Designing a minibinder against a Hyphomicrobiaceae c-type cytochrome

The target, a c-type cytochrome from Hyphomicrobiaceae: MSDNRQSQAFRKGALILATLVVGTMCATAPTHAQIGFPGEEESSATNKELDLSLEATIARGKTVYDNTCAFCHRADGMGVPEAFPPLVTGAKFDAEPNIIDPLQKLGLHHDGKITLGAVDTQIDVVLHGIPGTRMFAFDSQISAQQVADVVTYIRNAWSNNSGDLVTREQVETIANKKK

The starting binder, 69 residues long: NDEDDDLEYLQEQIDKLKKKIRRLEEKIRRGKSEKAMKKLRKFKMMRREFEEVYEEFRRKKERRAAERQ

Modelled complex:
């Protein structure tokens, strides 16, 4: 049973380089000496498992962030003064009440400064936006995994360093709550 | 100065959004998809919001300049 040799591409018509051990137990896998896998159109090029480690999730999240969130929030997470809030905990942010009041209600702003808020709150904000503000819903733009990736990135980027790892399942739980 | 940097940033994002909109319109011409069309509508909305914010900042900058004279 090979656990890490199965990445080899098949060669059609290739000589099976079996060390033929005489015996009825020629391993059948690749350990299978004479198989193509004719019934398995092995999509090995597409069977890449998603790495769910914190580091890999952050890396995927940065890509999502740069392509979607950074327009408003900037690559450094500092937003645009008076218009688009920072995403860095402790950053000062002052703006009109119609921008500040929703953030305070959500636990994302306190005493003139940005707070990270609860993980579920950030998931909900990315999915559904903040009504009455310029923060639009992204639930039709990016997948649940991409939401998990980007919230993980935000919570660990810059000086945030939360250590949080957000999962696709957490996002799906929030997405399945109506509104 | 900081006000000019903010305006420059907003203009850069407007330009990026315009480019993304053009590429997405080309993609839709080659083969419509519901996902691509939703993304197009969102990027057009974002571009309009950035243009509005740009104009707000421009007017504030001009008002502050007039007050200093």
């Amino acid at each position: 049973m090979s656990d890490n040799r199965q990445s080899q591409a098949f060669r059609k018509g290739a000589l099976i380089l079996a060390t033929l051990v005489v015996g009825t137990m020629c391993a059948t896998a690749p350990t299978h000496a004479q198989i193509g896998f004719p019934g398995e159109e092995e999509s090995s090029a597409t069977n890449k498992e998603l790495d769910l480690s914190l580091e890999a999730t952050i890396a995927r999240g940065k890509t999502v962030y740069d392509n979607t969130c950074a327009f408003c929030h900037r690559a450094d997470g500092m937003g645009v003064p008076e218009a688009f809030p920072p995403l860095v905990t402790g950053a000062k942010f002052d703006a009109e009440p119609n921008i500040i009041d929703p953030l305070q209600k959500l636990g994302l702003h306190h005493d003139g400064k940005i707070t990270l808020g609860a993980v579920d709150t950030q998931i909900d904000v990315v999915l559904h936006g903040i009504p009455g503000t310029r923060m639009f819903a992204f639930d039709s733009q990016i997948s649940a995994q991409q939401v998990a990736d980007v919230v993980t990135y935000i919570r660990n980027a810059w000086s945030n360093n939360s250590g949080d790892l957000v999962t696709r399942e957490q996002v799906e739980t929030i997405a399945n709550k109506k509104k | 100065n900081d006000e000019d940097d903010d305006l420059e940033y907003l203009q850069e994002q407007i330009d990026k959004l315009k480019k993304k909109i053009r590429r997405l319109e080309e993609k839709i011409r080659r083969g419509k998809s519901e996902k691509a069309m939703k993304k197009l509508r969102k990027f057009k909305m974002m571009r309009r919001e950035f243009e509005e914010v740009y104009e707000e900042f421009r007017r504030k900058k001009e008002r502050r300049a007039a007050e200093r004279q």

The site is mostly loops, with some helix. It combines the target's aromatic F71, F84 and F136 and nonpolar V80 and P81 with charged R74, E82 and R134 and polar Q141. The binder's first helix starts out against F71, R74 and V80, while its second runs from Q141 past F136 and R134 to E82. Every structure and binding outcome here is a computer prediction, with nothing measured. Each variant is compared with the working design, the best so far, and all swaps are in the binder.

1. Would ordering Y9F give me a better binder than I have now? Yes, a far better one is predicted. Y9, in the first helix, hydrogen bonds to the target's backbone at A70 and F71. F9 lacks the hydroxyl for this but still rests against target R74 and V80. The binder's Q13 now bonds to the F71 backbone, and K16 reaches F71 as K20 leaves it. The ring seems to be the useful part, and removing the hydroxyl may let the helix settle better. Y9F enters the working design.

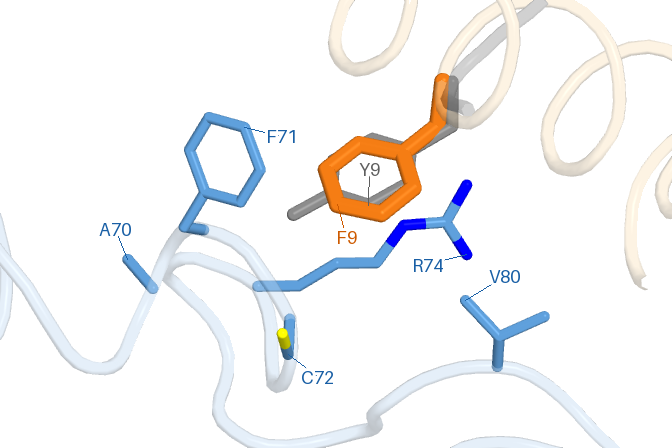
Y9F beside target A70, F71, R74 and V80, with the old side chain gray, the new one orange and target residues blue. Each close-up shows one of several predicted models, with close polar atoms joined by dashes; the text counts only contacts that most of the models share.

2. Is binding predicted to be tighter or looser after F9Q/L17Y/V53I? Much looser. The variant cannot be placed reliably, so only the old contacts offer clues: F9 with target R74 and V80, L17 with F71, and V53 with A83. Glutamine replaces a nonpolar ring, while tyrosine and isoleucine may crowd their neighbors. No one swap can be blamed.

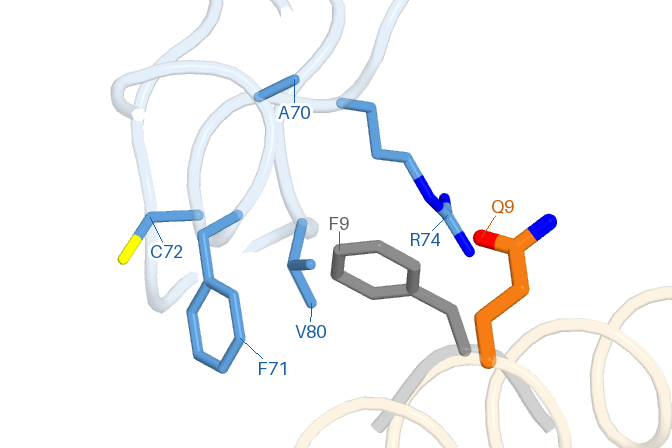
F9Q, laid onto the earlier pose, near target F71, R74 and V80.

3. Is the M46F/F50K variant expected to keep, gain or lose binding? It is likely to lose a great deal, and its position on the target is uncertain. In the second helix, M46 had touched target F71 and F136, and F50 had touched F71, C72 and F84. A charged lysine may suit this oily surface poorly, or a rigid ring may not fit where methionine bends.

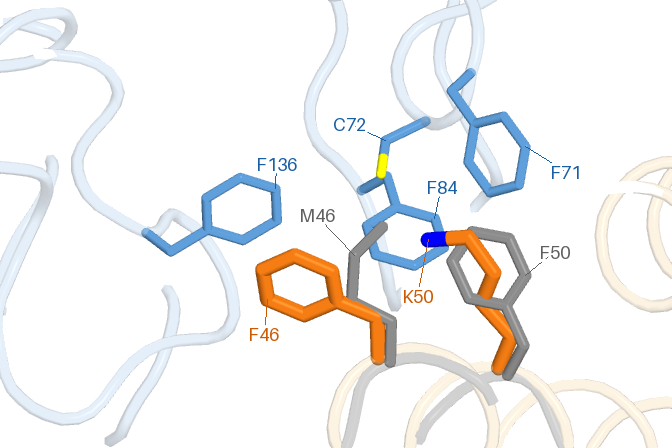
M46F/F50K, laid onto the earlier pose, among target F71, C72, F84 and F136.

4. I'm deciding whether to order D6W. Is it predicted to bind better or worse than the working design? Worse. D6, early in the first helix, forms a salt bridge with target R74. Tryptophan lies against R74, V80 and P81 but cannot pair with the charge. The binder also moves, and its L10 leaves V80. The extra surface apparently does not repay the lost polar link and the displacement.

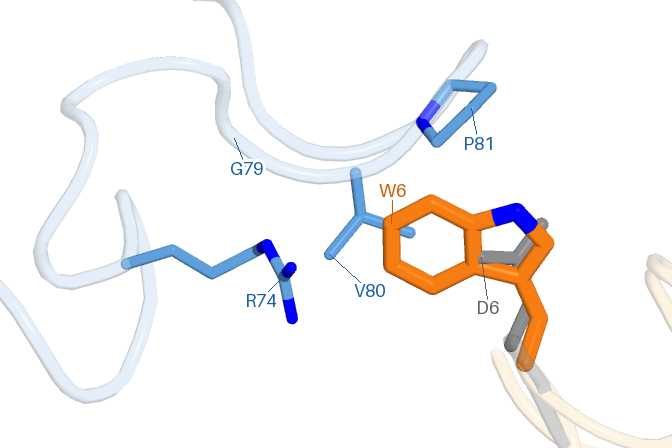
D6W near target R74, V80 and P81, with the old binder laid onto the new pose.

5. Would D6V/Q13L/K42Y give me a better binder? No, a far worse one is predicted, with no dependable binding geometry. Valine cannot make D6's salt bridge to target R74, nor leucine Q13's hydrogen bond to the F71 backbone. A bulky ring also arrives where K42 only grazed target F136, A137 and Q141. Any of these could contribute.

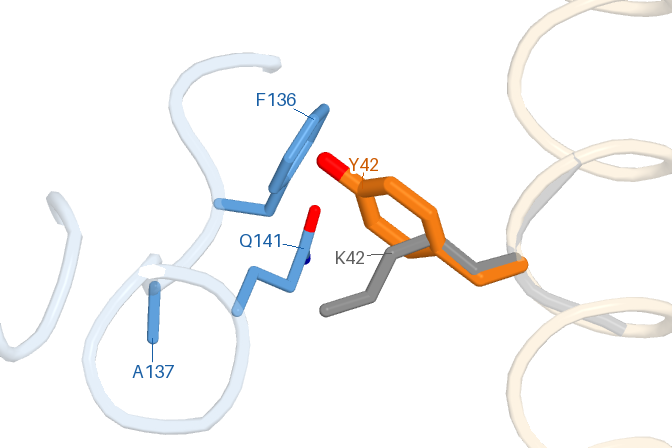
K42Y, laid onto the earlier pose, beside target F136, A137 and Q141.

6. Tighter or looser binding after E49W? Tighter, by prediction. E49, midway along the second helix, lies against target R134, and tryptophan extends that contact to F136. Its broad ring plausibly suits both an arginine and an aromatic neighbor. The binder's E52 also gains a salt bridge to R134, and K42 a hydrogen bond to Q141. E49W is carried forward.

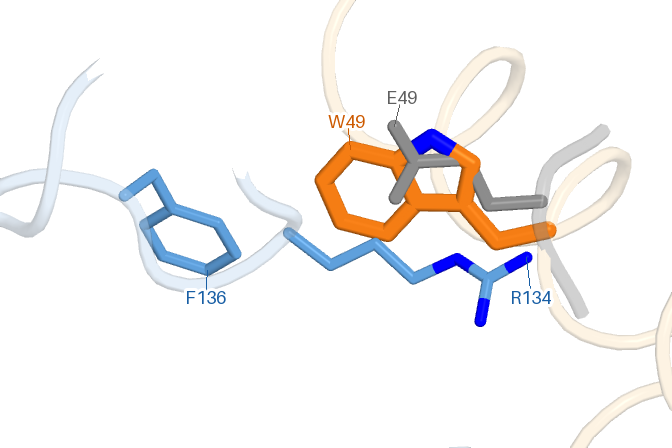
E49W beside target R134 and F136.

7. Should I expect E56F to keep, gain or lose binding? A large loss is likely. E56, further along the second helix, has no lasting hold on the target in the working design. F56 meets target E82, an acidic partner poorly suited to a nonpolar ring, and the binder's E52 loses its bridge to R134. Removing negative charge near R134 may hurt, though the contacts do not fully explain so large a drop.

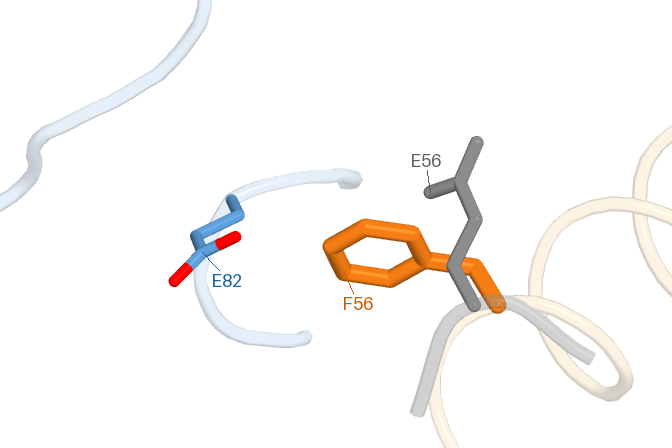
E56F next to target E82.

8. Before I order K20L/K42A/F50A, is it predicted to bind better or worse? Better. L20 reaches target F71, which the lysine had not held, adding nonpolar cover to the ring. A42 gives up a hydrogen bond to target Q141 but sits against it and F136, while the backbone of the binder's K38 bonds to Q141. A50 only brushes F84, and Q13 loses its bond to the F71 backbone. F50's large ring is evidently dispensable in this combination. The swaps share the credit, and all are kept.

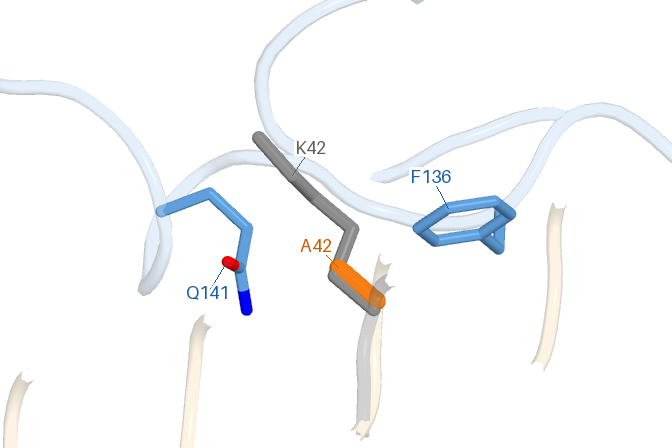
K42A beside target F136 and Q141, with the old binder laid onto the new pose.

9. Would ordering F9A/K38R/F43L improve on what I have? No, the prediction is a far worse binder. A9 loses target V80 and scarcely reaches R74, and L43 loses the contact F43 had with F71. R38 bonds to the S140 backbone in place of the link to Q141. The binder shifts, taking M46 off target F138 and W49 off F84. Losing the ring at 9 is a plausible cause, though it is not tested alone.

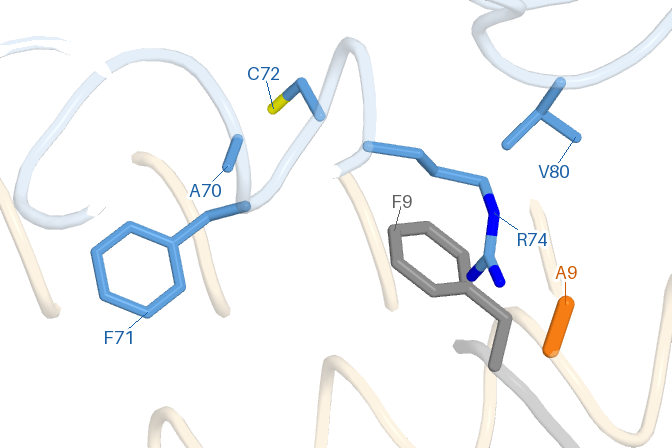
F9A near target F71, R74 and V80.

10. Is modelled binding tighter or looser after W49E? Neither, really. Glutamate still touches target F84 and R134, trading tryptophan's hydrogen bond to the R134 backbone for a salt bridge. The binder repositions and sheds contacts with V80, F136 and Q141. The new charge pairing may compensate, so tryptophan's earlier advantage seems to depend on its surroundings. W49 stays.

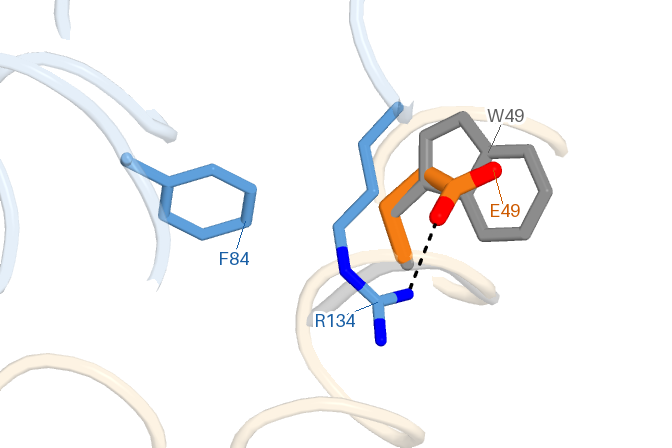
W49E beside target F84 and R134, with the old binder laid onto the new pose.

11. Is L17V expected to keep, gain or lose binding? It is likely to lose a lot. Valine still touches target F71, and the binder's A50 now does too, but L20 leaves that ring, M46 leaves F138 and W49 leaves F84. Valine is shorter than leucine and less comfortable in a helix, so it may alter how both helices sit around F71.

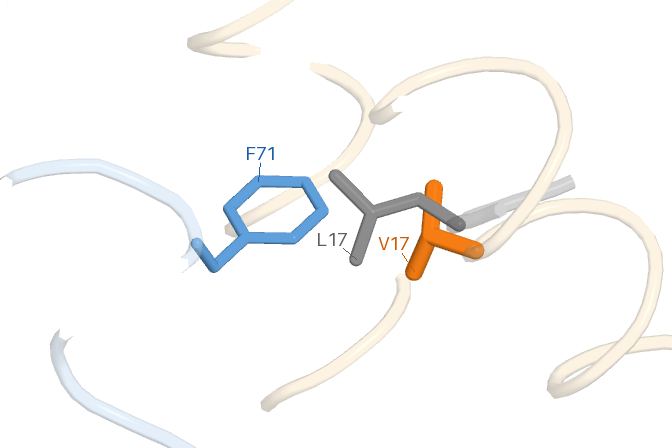
L17V against target F71.

12. I'm considering D6N/K39R/R64Q. Is it predicted to bind better or worse than the working design? Neither, it's about the same. N6 replaces the salt bridge to target R74 with a hydrogen bond. R39 bonds to target T68 and the N67 backbone, where lysine only skimmed Q141. Position 64 has no persistent contact either way. The new bonds may offset what is lost at target V80 and R134. The swaps are not kept.

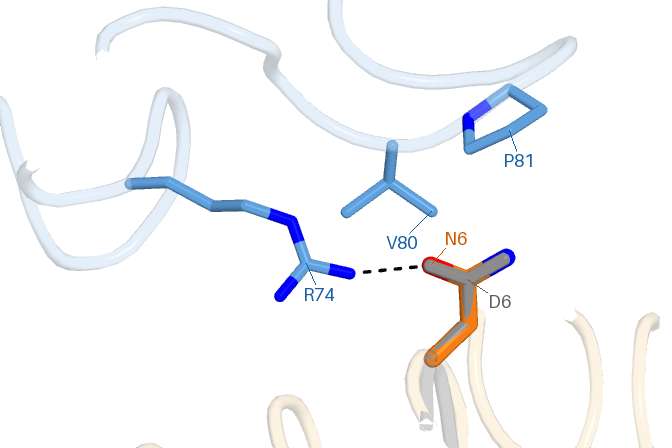
D6N near target R74, V80 and P81.

13. Would K35L/E52D give me a better binder? No, an equivalent one is predicted. L35, near the start of the second helix, gains a contact with target Q141, while the shorter D52 no longer bridges to R134. Either the effects cancel or neither matters much. The working design is unchanged.

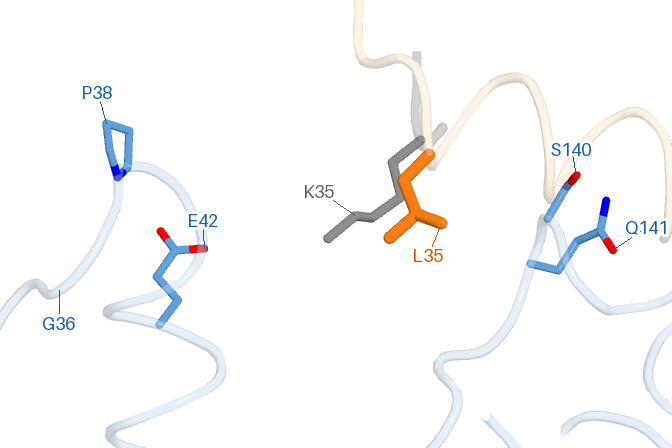
K35L near target P38, S140 and Q141.

14. Tighter or looser binding after M46D? Far looser, the prediction says, and no convincing complex emerges. M46 nestles among target F71, F136 and F138. Aspartate is short and charged, so it would probably leave that aromatic pocket unfilled and pay heavily for being shielded from water.

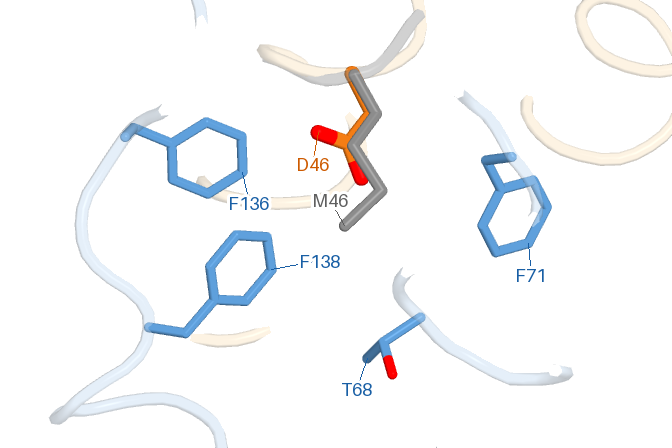
M46D, laid onto the earlier pose, among target T68, F71, F136 and F138.

15. Is M46L/F57L expected to keep, gain or lose binding? It is likely to keep it. L46 holds target F71 and F136, though not F138, which suggests that another nonpolar chain can serve in this pocket. L57 only grazes V80, where F57 lay against V80 and P81, so that ring seems to add little. Neither swap is adopted.

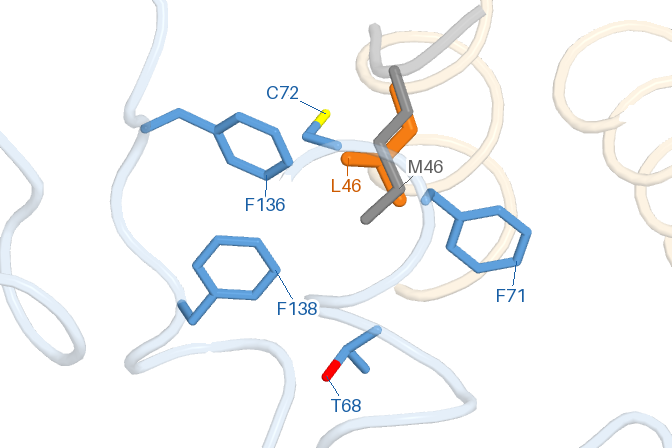
M46L among target F71, F136 and F138.

16. If I order M45W, should I expect better or worse binding? Worse. W45 keeps methionine's contact with target F136 and adds a hydrogen bond to the R134 backbone. However, the binder's W49 loses its own bond to that backbone, M46 loses F136 and E52 loses its bridge to R134. The large ring appears to compete with its neighbors.

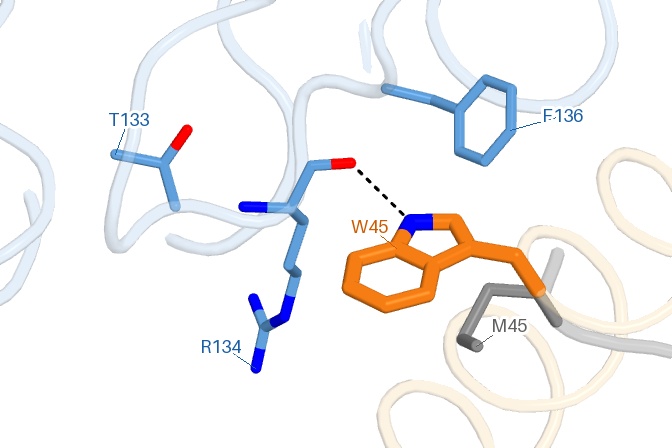
M45W beside target T133, R134 and F136.

17. Would ordering A42G/F57V give me a better binder? Yes, according to the prediction. Both side chains shrink: G42 makes only faint contact with target F136 and Q141, and V57 leaves P81 and hardly meets V80. The binder's D6 also loses P81. These contacts do not explain the gain, although less bulk might ease the fit of the second helix. Both swaps are carried forward.

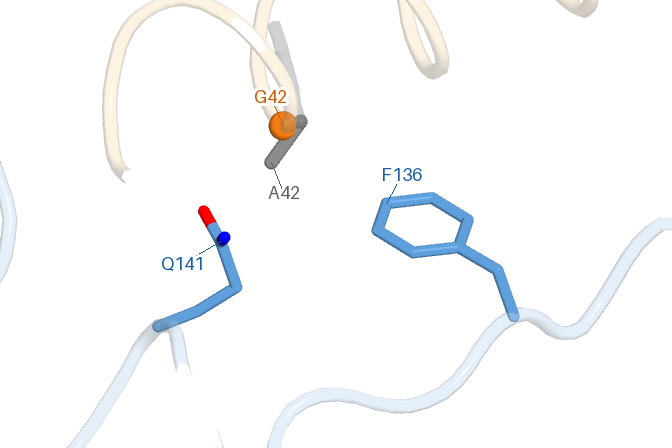
A42G beside target F136 and Q141.

18. Is binding predicted to be tighter or looser after F43H? Neither, really. F43 only skims target N67 and F71 in the working design, and the more polar histidine makes no consistent contact. There seems to be little to lose here, and F43 stays.

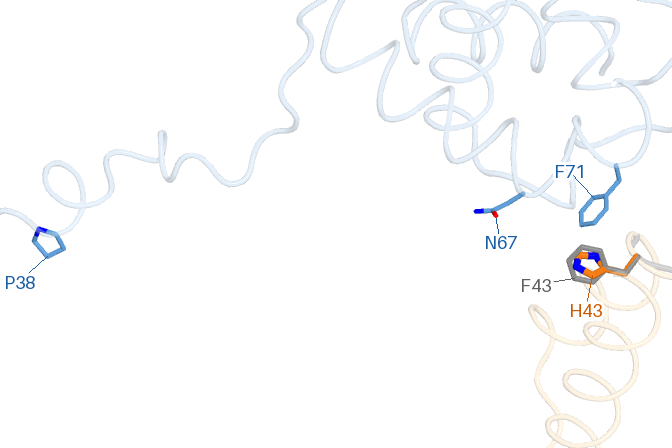
F43H near target P38, N67 and F71.

The best design overall is variant 17, which differs from the start by Y9F/K20L/K42G/E49W/F50A/F57V. It is predicted to bind far better than the starting binder, with a confidently modelled interface.

Its sequence: NDEDDDLEFLQEQIDKLKKLIRRLEEKIRRGKSEKAMKKLRGFKMMRRWAEEVYEEVRRKKERRAAERQ

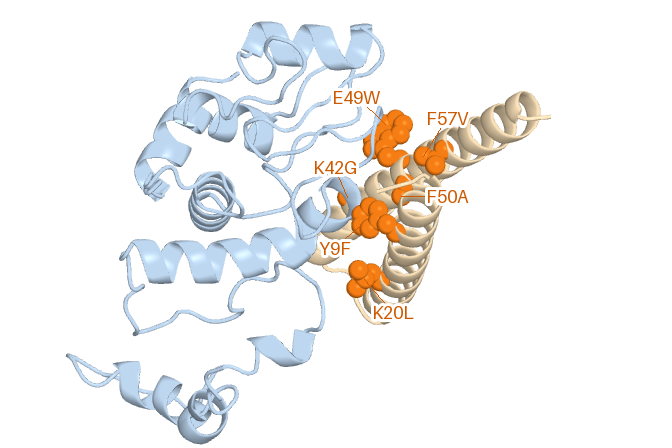
The final complex, with the target pale blue, the binder pale orange and side chains that differ from the start as orange spheres.

What does this target want from a binder? The predictions favor nonpolar cover over its aromatic patch. The binder's L17 and L20 lie against target F71, with leucine strongly preferred to valine at 17. Position 46 wants a nonpolar chain among F71, F136 and F138, either methionine or apparently leucine. At 9, facing target R74 and V80, phenylalanine is much preferred to tyrosine.

Around that patch, the predictions favor polar partners for the target's charges. The binder's D6 pairs with R74, where asparagine also seems tolerable. E52 and E56 pair with R134 in the final model, and K35 and K60 with target E40 and E82. Position 49 covers R134 and F84 with tryptophan, though glutamate does about as well in a later background. Small residues at 42, 50 and 57 accompany predicted gains, but only in combination with other swaps.

The predictions argue against aspartate at 46, tryptophan at 6 or 45, and phenylalanine at 56. Those aromatic swaps each add a contact while disturbing others, so a new side chain is best judged by what it does to the whole interface.